# Shaping a minibinder against a PadR family regulator

A tyrosine projects from a helix of our target, a PadR family transcriptional regulator from an Acidobacteriota bacterium. Its broad ring shares the site with small residues, several arginines and a few acidic side chains.

The target sequence: MTEPYLGEFEQTVLLAILRVGDDAYAIPILDQIHEHTGRRVARGALYTALDRLEAKGCLRSRVGEPLAERGGRARRYYTVTPGALRALKQARASLLRLWRGLEARLDSKS

The starting 66-residue minibinder: PYDFEAEPPDAKEAGADFLRRYGVEVSEEVVREFFRRFLDWLERNGDDVTDDEAREARRRIARELR

Structure prediction before any mutation:
């Protein structure tokens, strides 16, 4: 039950999924990344990361209801797994421990 | 133009892992070509593609690069 290692971009994708909430699919996920990080990420990079995250057990997916405006084709929606959420919390906690006591130095004009 | 160098390192590694799963000998050049072809396919097929269609496109590209 060792938590999976998460790269910086993988953490970004997982957090973006959590920000979208229900019905997270590729387009709103990409929008959240652009909005909150200011980085323009190619769709190909996102799709590839989503696939790897699901293969690692960090995401589950489901096929949603077919929509007439999409020619009857359904979207695949992603949910962050409990294991991935624990890994995110641990990564955050680890960095915050290293940050402790440094905020004044890093926020000031030393 | 597509800027492979700007892509996050772990996104590039995800592409490399995908290619390895399909028997492709991985190099930076091969991973770059994989992403170039996949982005090109996405551009031609628009925003309306399904994730399963996108995965099948990646599988097909991997076979071409094998």

All structures and statements about binding here come from computation, not experiment.

That tyrosine, target Y47, meets the binder's second and third helices, while the binder's first helix runs from target F9 toward R52. Each step mutates the parent, meaning the best design so far. Both chains start with a D51, so watch which one is meant.

## Step 1: R58M

In helix 3, binder R58 lies against target Y47 and forms a salt bridge with target D51. What happens when methionine replaces it?

Predicted binding is improved, and R58M is carried forward. M58 touches target Y47 and T48, and binder F34 also reaches that threonine. A slimmer side chain may fit here well enough to outweigh the lost salt bridge.

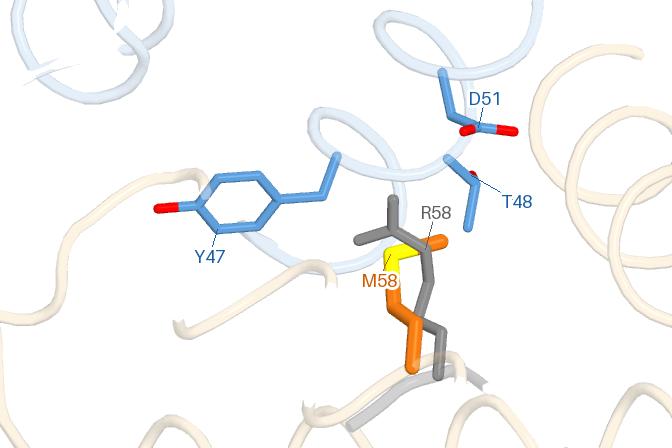
R58M beside target Y47, T48 and D51, with the old side chain gray, the new one orange and target residues blue. Each close-up shows one of several predicted models, with close polar atoms joined by dashes; the discussion ignores those that don't recur across predictions.

## Step 2: D10N

Binder D10, in helix 1, hydrogen-bonds to the backbone of target E8, F9 and E10, close to that last residue's negative charge. How does neutral asparagine compare?

Predicted affinity is lower. N10 escapes the repulsion but loses the bond to the target E10 backbone. A carboxylate probably suits the exposed backbone amides at the start of this target helix better.

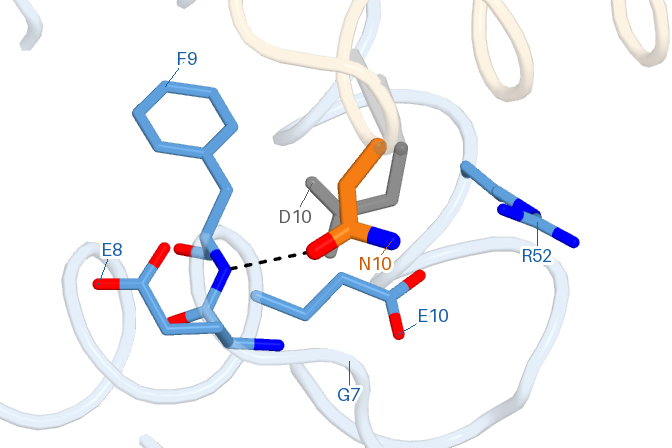
D10N with target G7, E8, F9, E10 and R52.

## Step 3: E53Y

Binder E53, in helix 3, rests against target R73 and pairs with its charge. What does tyrosine do here?

It is predicted to diminish binding. Y53 still touches the arginine, but the ring apparently does not repay the missing salt bridge.

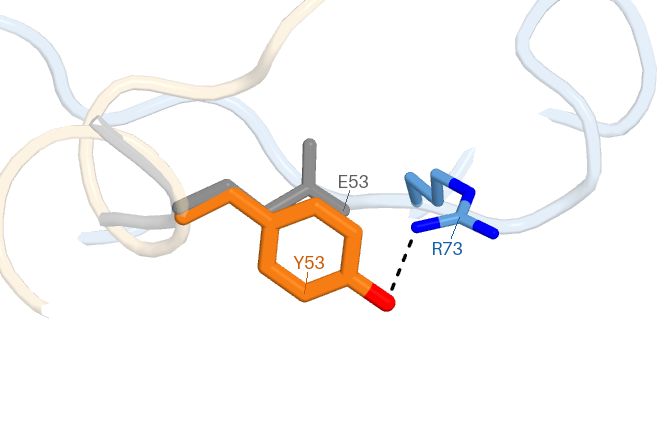
E53Y next to target R73.

## Step 4: R55D

Also in helix 3, binder R55 forms salt bridges with target D51 and E54 and a hydrogen bond with target Y78. What follows from reversing its charge?

Predicted binding is sharply reduced. D55 loses those partners and sets its negative charge near target D51, probably turning attraction into repulsion.

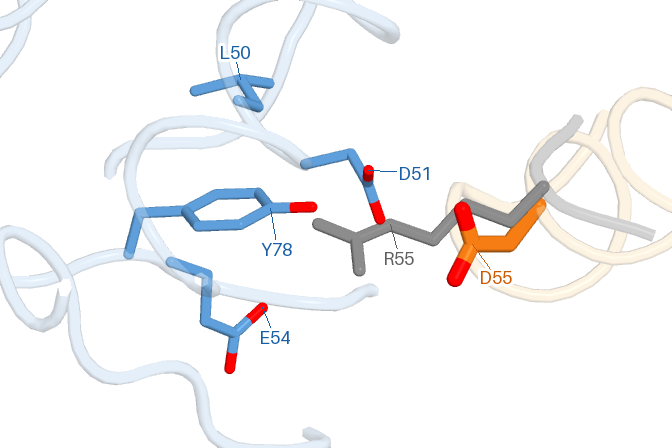
R55D among target L50, D51, E54 and Y78.

## Step 5: E7L

Binder E7, in the loop before helix 1, only grazes target A42 and A45. Does leucine make a difference?

The mutant is superior by the score and becomes the parent. L7 is just as marginal a contact, so its own interactions do not explain the gain. The effect may be indirect: among other shifts, binder E13 now pairs with target R52.

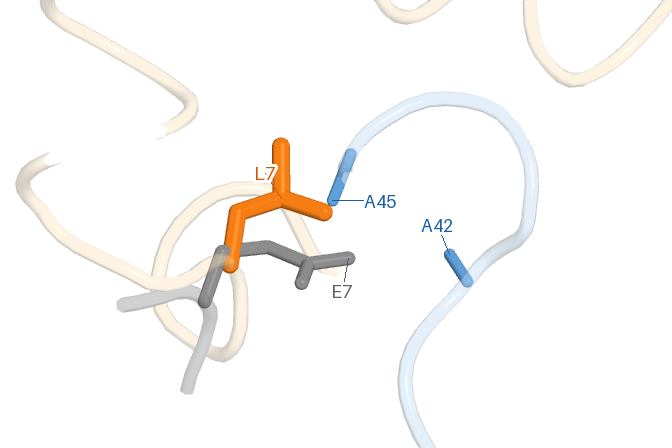
E7L near target A42 and A45.

## Step 6: L42W

In helix 2, binder L42 nestles against target R43 and Y47 and makes a backbone hydrogen bond with the arginine. How does the larger tryptophan fare?

This design is less likely to bind, by the model. W42 touches both residues, but it and binder G46 lose their backbone bonds to target R43. The bulky ring may push the chains out of alignment.

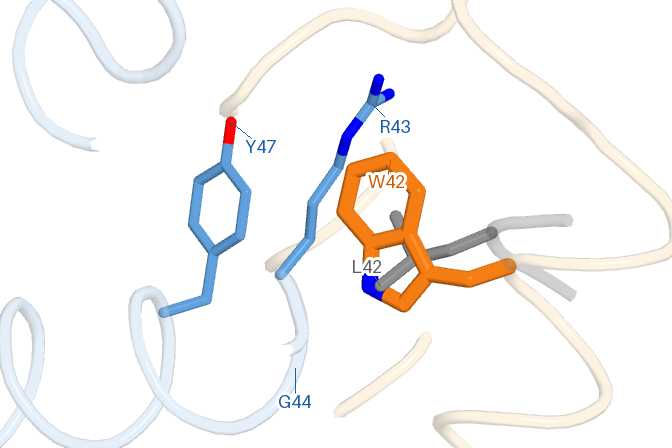
L42W with target R43, G44 and Y47.

## Step 7: E43N

Next along helix 2, binder E43 makes only glancing contact with target R43. What if it becomes asparagine?

Predicted binding is essentially unchanged, and the parent stays. N43 has no lasting target contact, suggesting that this position contributes little.

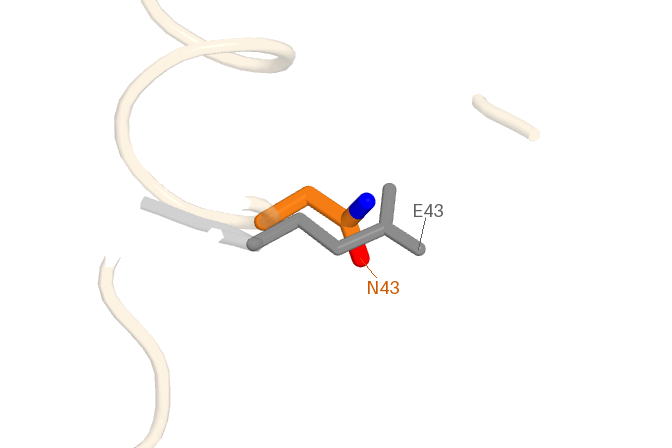
E43N, with no target residue near enough to draw.

## Step 8: F38A and D52E

Binder F38, in helix 2, covers target G44 and Y47, while binder D52, in helix 3, pairs with target R76. What comes of trimming the ring to alanine and lengthening the acid to glutamate?

The pair is inferior by the score. E52 preserves the salt bridge, whereas A38 has no stable hold on the target. Losing the ring is the likelier cause, though neither mutation is tested alone.

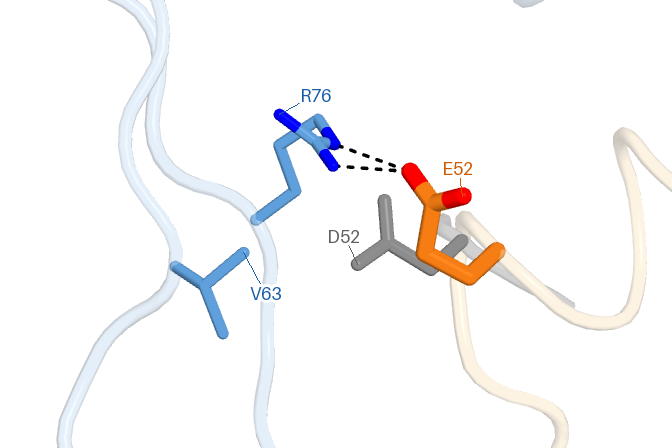
D52E beside target V63 and R76.

## Step 9: L42S

Return to binder L42, lying against target R43 and Y47. How does a small, polar serine compare?

Predicted affinity is lower. S42 keeps the backbone bond to target R43 but gives up the packing. Together with the tryptophan result, this suggests a space suited to a medium-sized hydrophobic side chain.

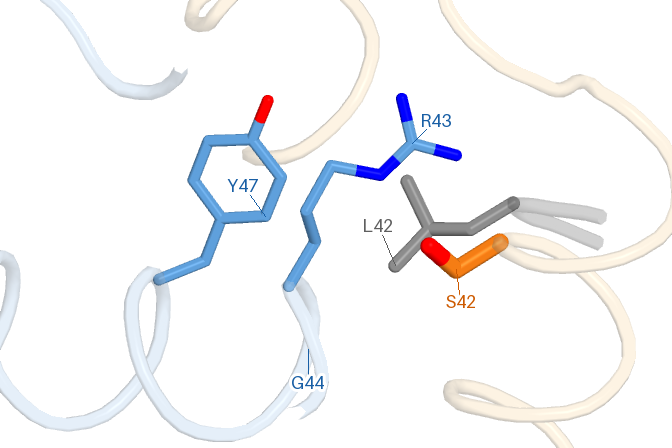
L42S with target R43, G44 and Y47.

## Step 10: L39E and D51A

Binder L39, in helix 2, touches target A42 and G44. Binder D51, in helix 3, hydrogen-bonds to target Y47 and Y78. What happens with glutamate at the first position and alanine at the second?

Together they are predicted to boost binding, and both join the parent. E39 hydrogen-bonds to the target G44 backbone, and A51 sits against target R76 and Y78. The new bond may help, as may avoiding a partly buried charge, but the credit cannot be divided.

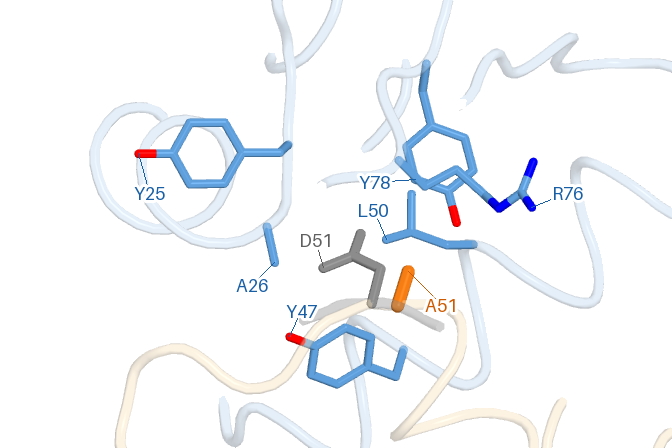
Binder D51A amid target residues including Y47, R76 and Y78.

## Step 11: A11L and V49Y

Binder A11, in helix 1, meets target F9 and A45. Binder V49, in the loop before helix 3, leans on target Y47 and makes a backbone hydrogen bond with it. What if they grow into leucine and tyrosine?

The design is far less likely to bind, by the model. L11 additionally reaches target A49, and Y49 trades its bond to target Y47 for one to target R43. Binder F34, F35 and D48 lose contacts, so the bulk of either newcomer may disturb the wider fit.

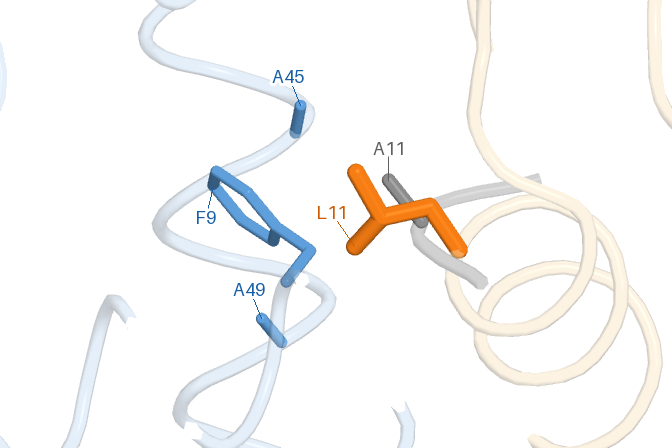
A11L with target F9, A45 and A49.

## Step 12: P8R and D10E

Binder P8, just before helix 1, rests on target F9, and binder D10 holds the neighboring target backbone. How do arginine and glutamate perform in their places?

Predicted binding is reduced. R8 forms a salt bridge with target E8 but approaches the positive target R39. The new glutamate misses the target E10 backbone and sits near the negative target E8. Either mutation could be responsible.

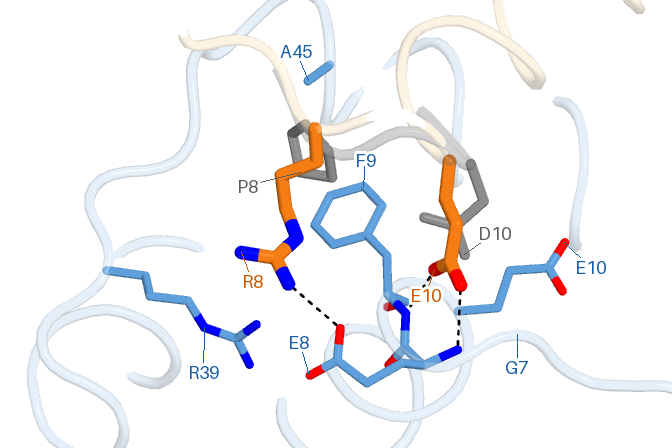
P8R and D10E with target G7 through E10, R39 and A45.

## Step 13: E13T

In the current parent, binder E13 in helix 1 merely brushes target R52. Does threonine change anything?

Predicted affinity is about the same, so the parent is retained. T13 also makes little contact with the arginine, consistent with a peripheral position.

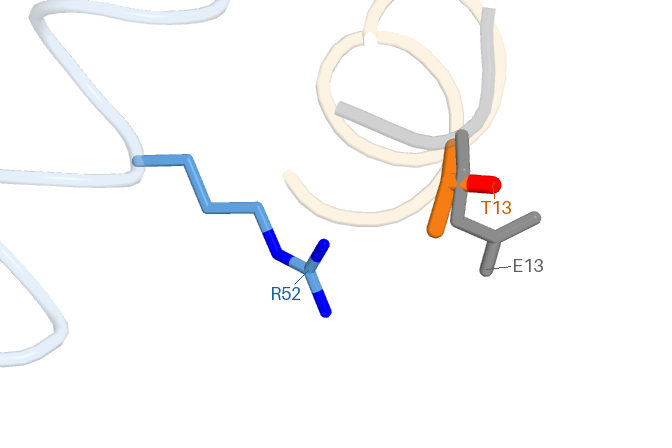
E13T near target R52.

## Step 14: D10H and M58H

Binder D10 bonds to the backbone around target F9, and binder M58 lies against target T48. What does histidine at both positions bring?

The result is far inferior by the score. The model finds no reliable placement for the binder, leaving no contacts to interpret. Step 2 makes the loss of aspartate a plausible contributor, but M58H may matter too.

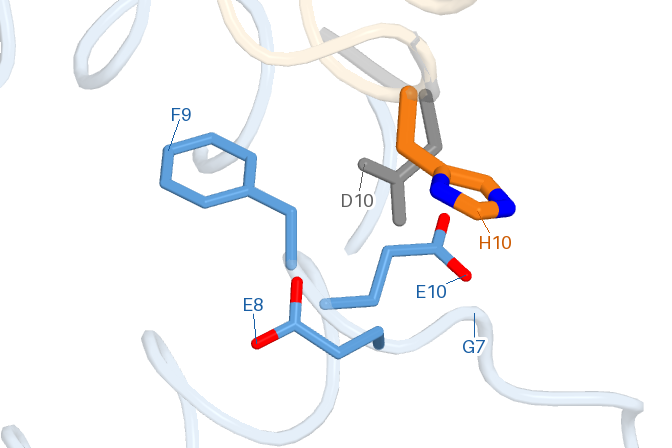
D10H with target G7, E8, F9 and E10.

## Step 15: A11K

The methyl group of binder A11 sits against target F9 and A45. What is the effect of lysine there?

Predicted affinity is much lower. K11 keeps those neighbors but brings positive charge near target R39, and binder P8 slips off target F9. Alongside step 11, this hints at limited room, perhaps compounded here by repulsion.

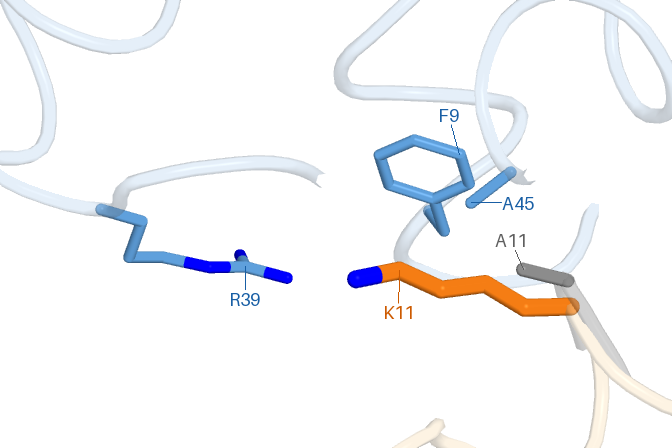
A11K among target F9, R39 and A45.

## Step 16: M58K

Binder M58 offers target T48 an uncharged, flexible chain. How does a positively charged lysine compare?

The two are about level by the score, and methionine stays. K58 hydrogen-bonds to the target Y47 backbone and pairs with target D51, while binder F18 and R21 lose contact with that aspartate. The gains and losses may simply cancel.

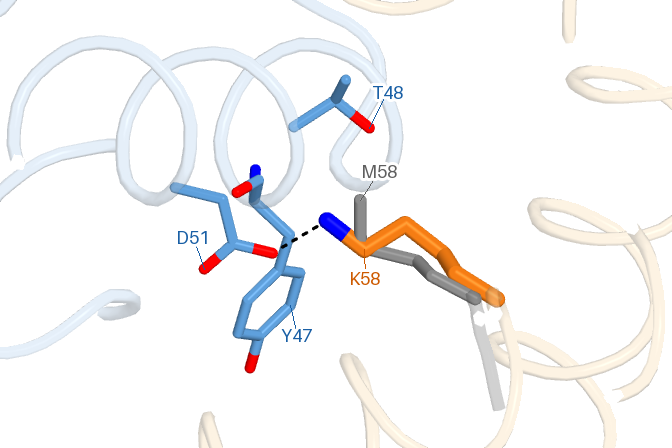
M58K beside target Y47, T48 and D51.

## Step 17: D17Q

Binder D17, in helix 1, forms a salt bridge with target R52. What happens with neutral glutamine?

Predicted binding is little changed, and the parent stands. Q17 lies against the arginine instead, which may be worth about as much as the charge pair.

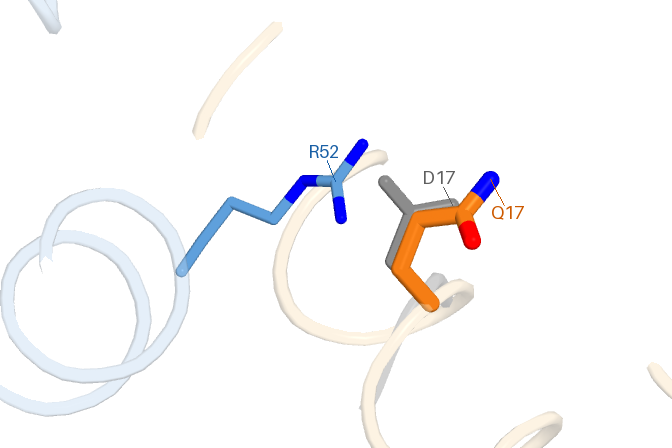
D17Q next to target R52.

## Step 18: F38Q and E53L

Binder F38 covers target G44 and Y47, and binder E53 pairs with target R73. Where do glutamine and leucine, respectively, leave the design?

It is about as likely to bind, by the model, and neither mutation is kept. Q38 still touches target G44 and adds a hydrogen bond to target T48, while L53 rests along target R73. These contacts may compensate for those lost, though opposing effects could hide within the pair.

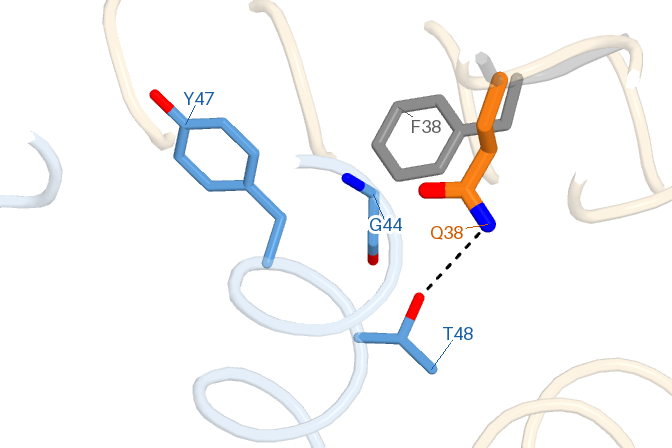
F38Q with target G44, Y47 and T48.

## What this target wants from a binder

The best design comes from step 10 and carries E7L, L39E, D51A and R58M. Its predicted affinity is much higher than that of the start, and its interface is modelled with confidence.

Its sequence: PYDFEALPPDAKEAGADFLRRYGVEVSEEVVREFFRRFEDWLERNGDDVTADEAREAMRRIARELR

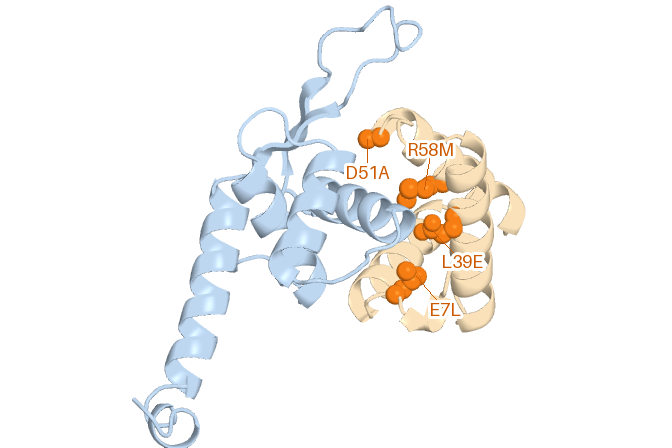
The final complex, with the target pale blue, the binder pale orange and side chains that differ from the start as orange spheres.

Near target F9, the predictions favor aspartate at binder position 10 to hold the backbone, and a small alanine at 11. Around target R43, G44, Y47 and T48, they favor a mostly hydrophobic binder surface: a medium-sized leucine at 42, a slender methionine or lysine at 58, and probably a side chain at 38 long enough to reach the target. Binder E39 and A51 are favored as a pair, and L7 for unclear reasons.

Charge appears especially important at binder position 55, where arginine faces target D51 and E54. Acidic binder residues at 48, 52 and 53 complement target R70, R76 and R73, although leucine at 53 is tolerated alongside F38Q. Binder positions 13, 17 and 43 accept the neutral polar replacements tried.

The predictions argue against an acid at binder position 55, lysine and probably other long side chains at 11, replacing the aspartate at 10, tyrosine at 53, and either tryptophan or serine at 42.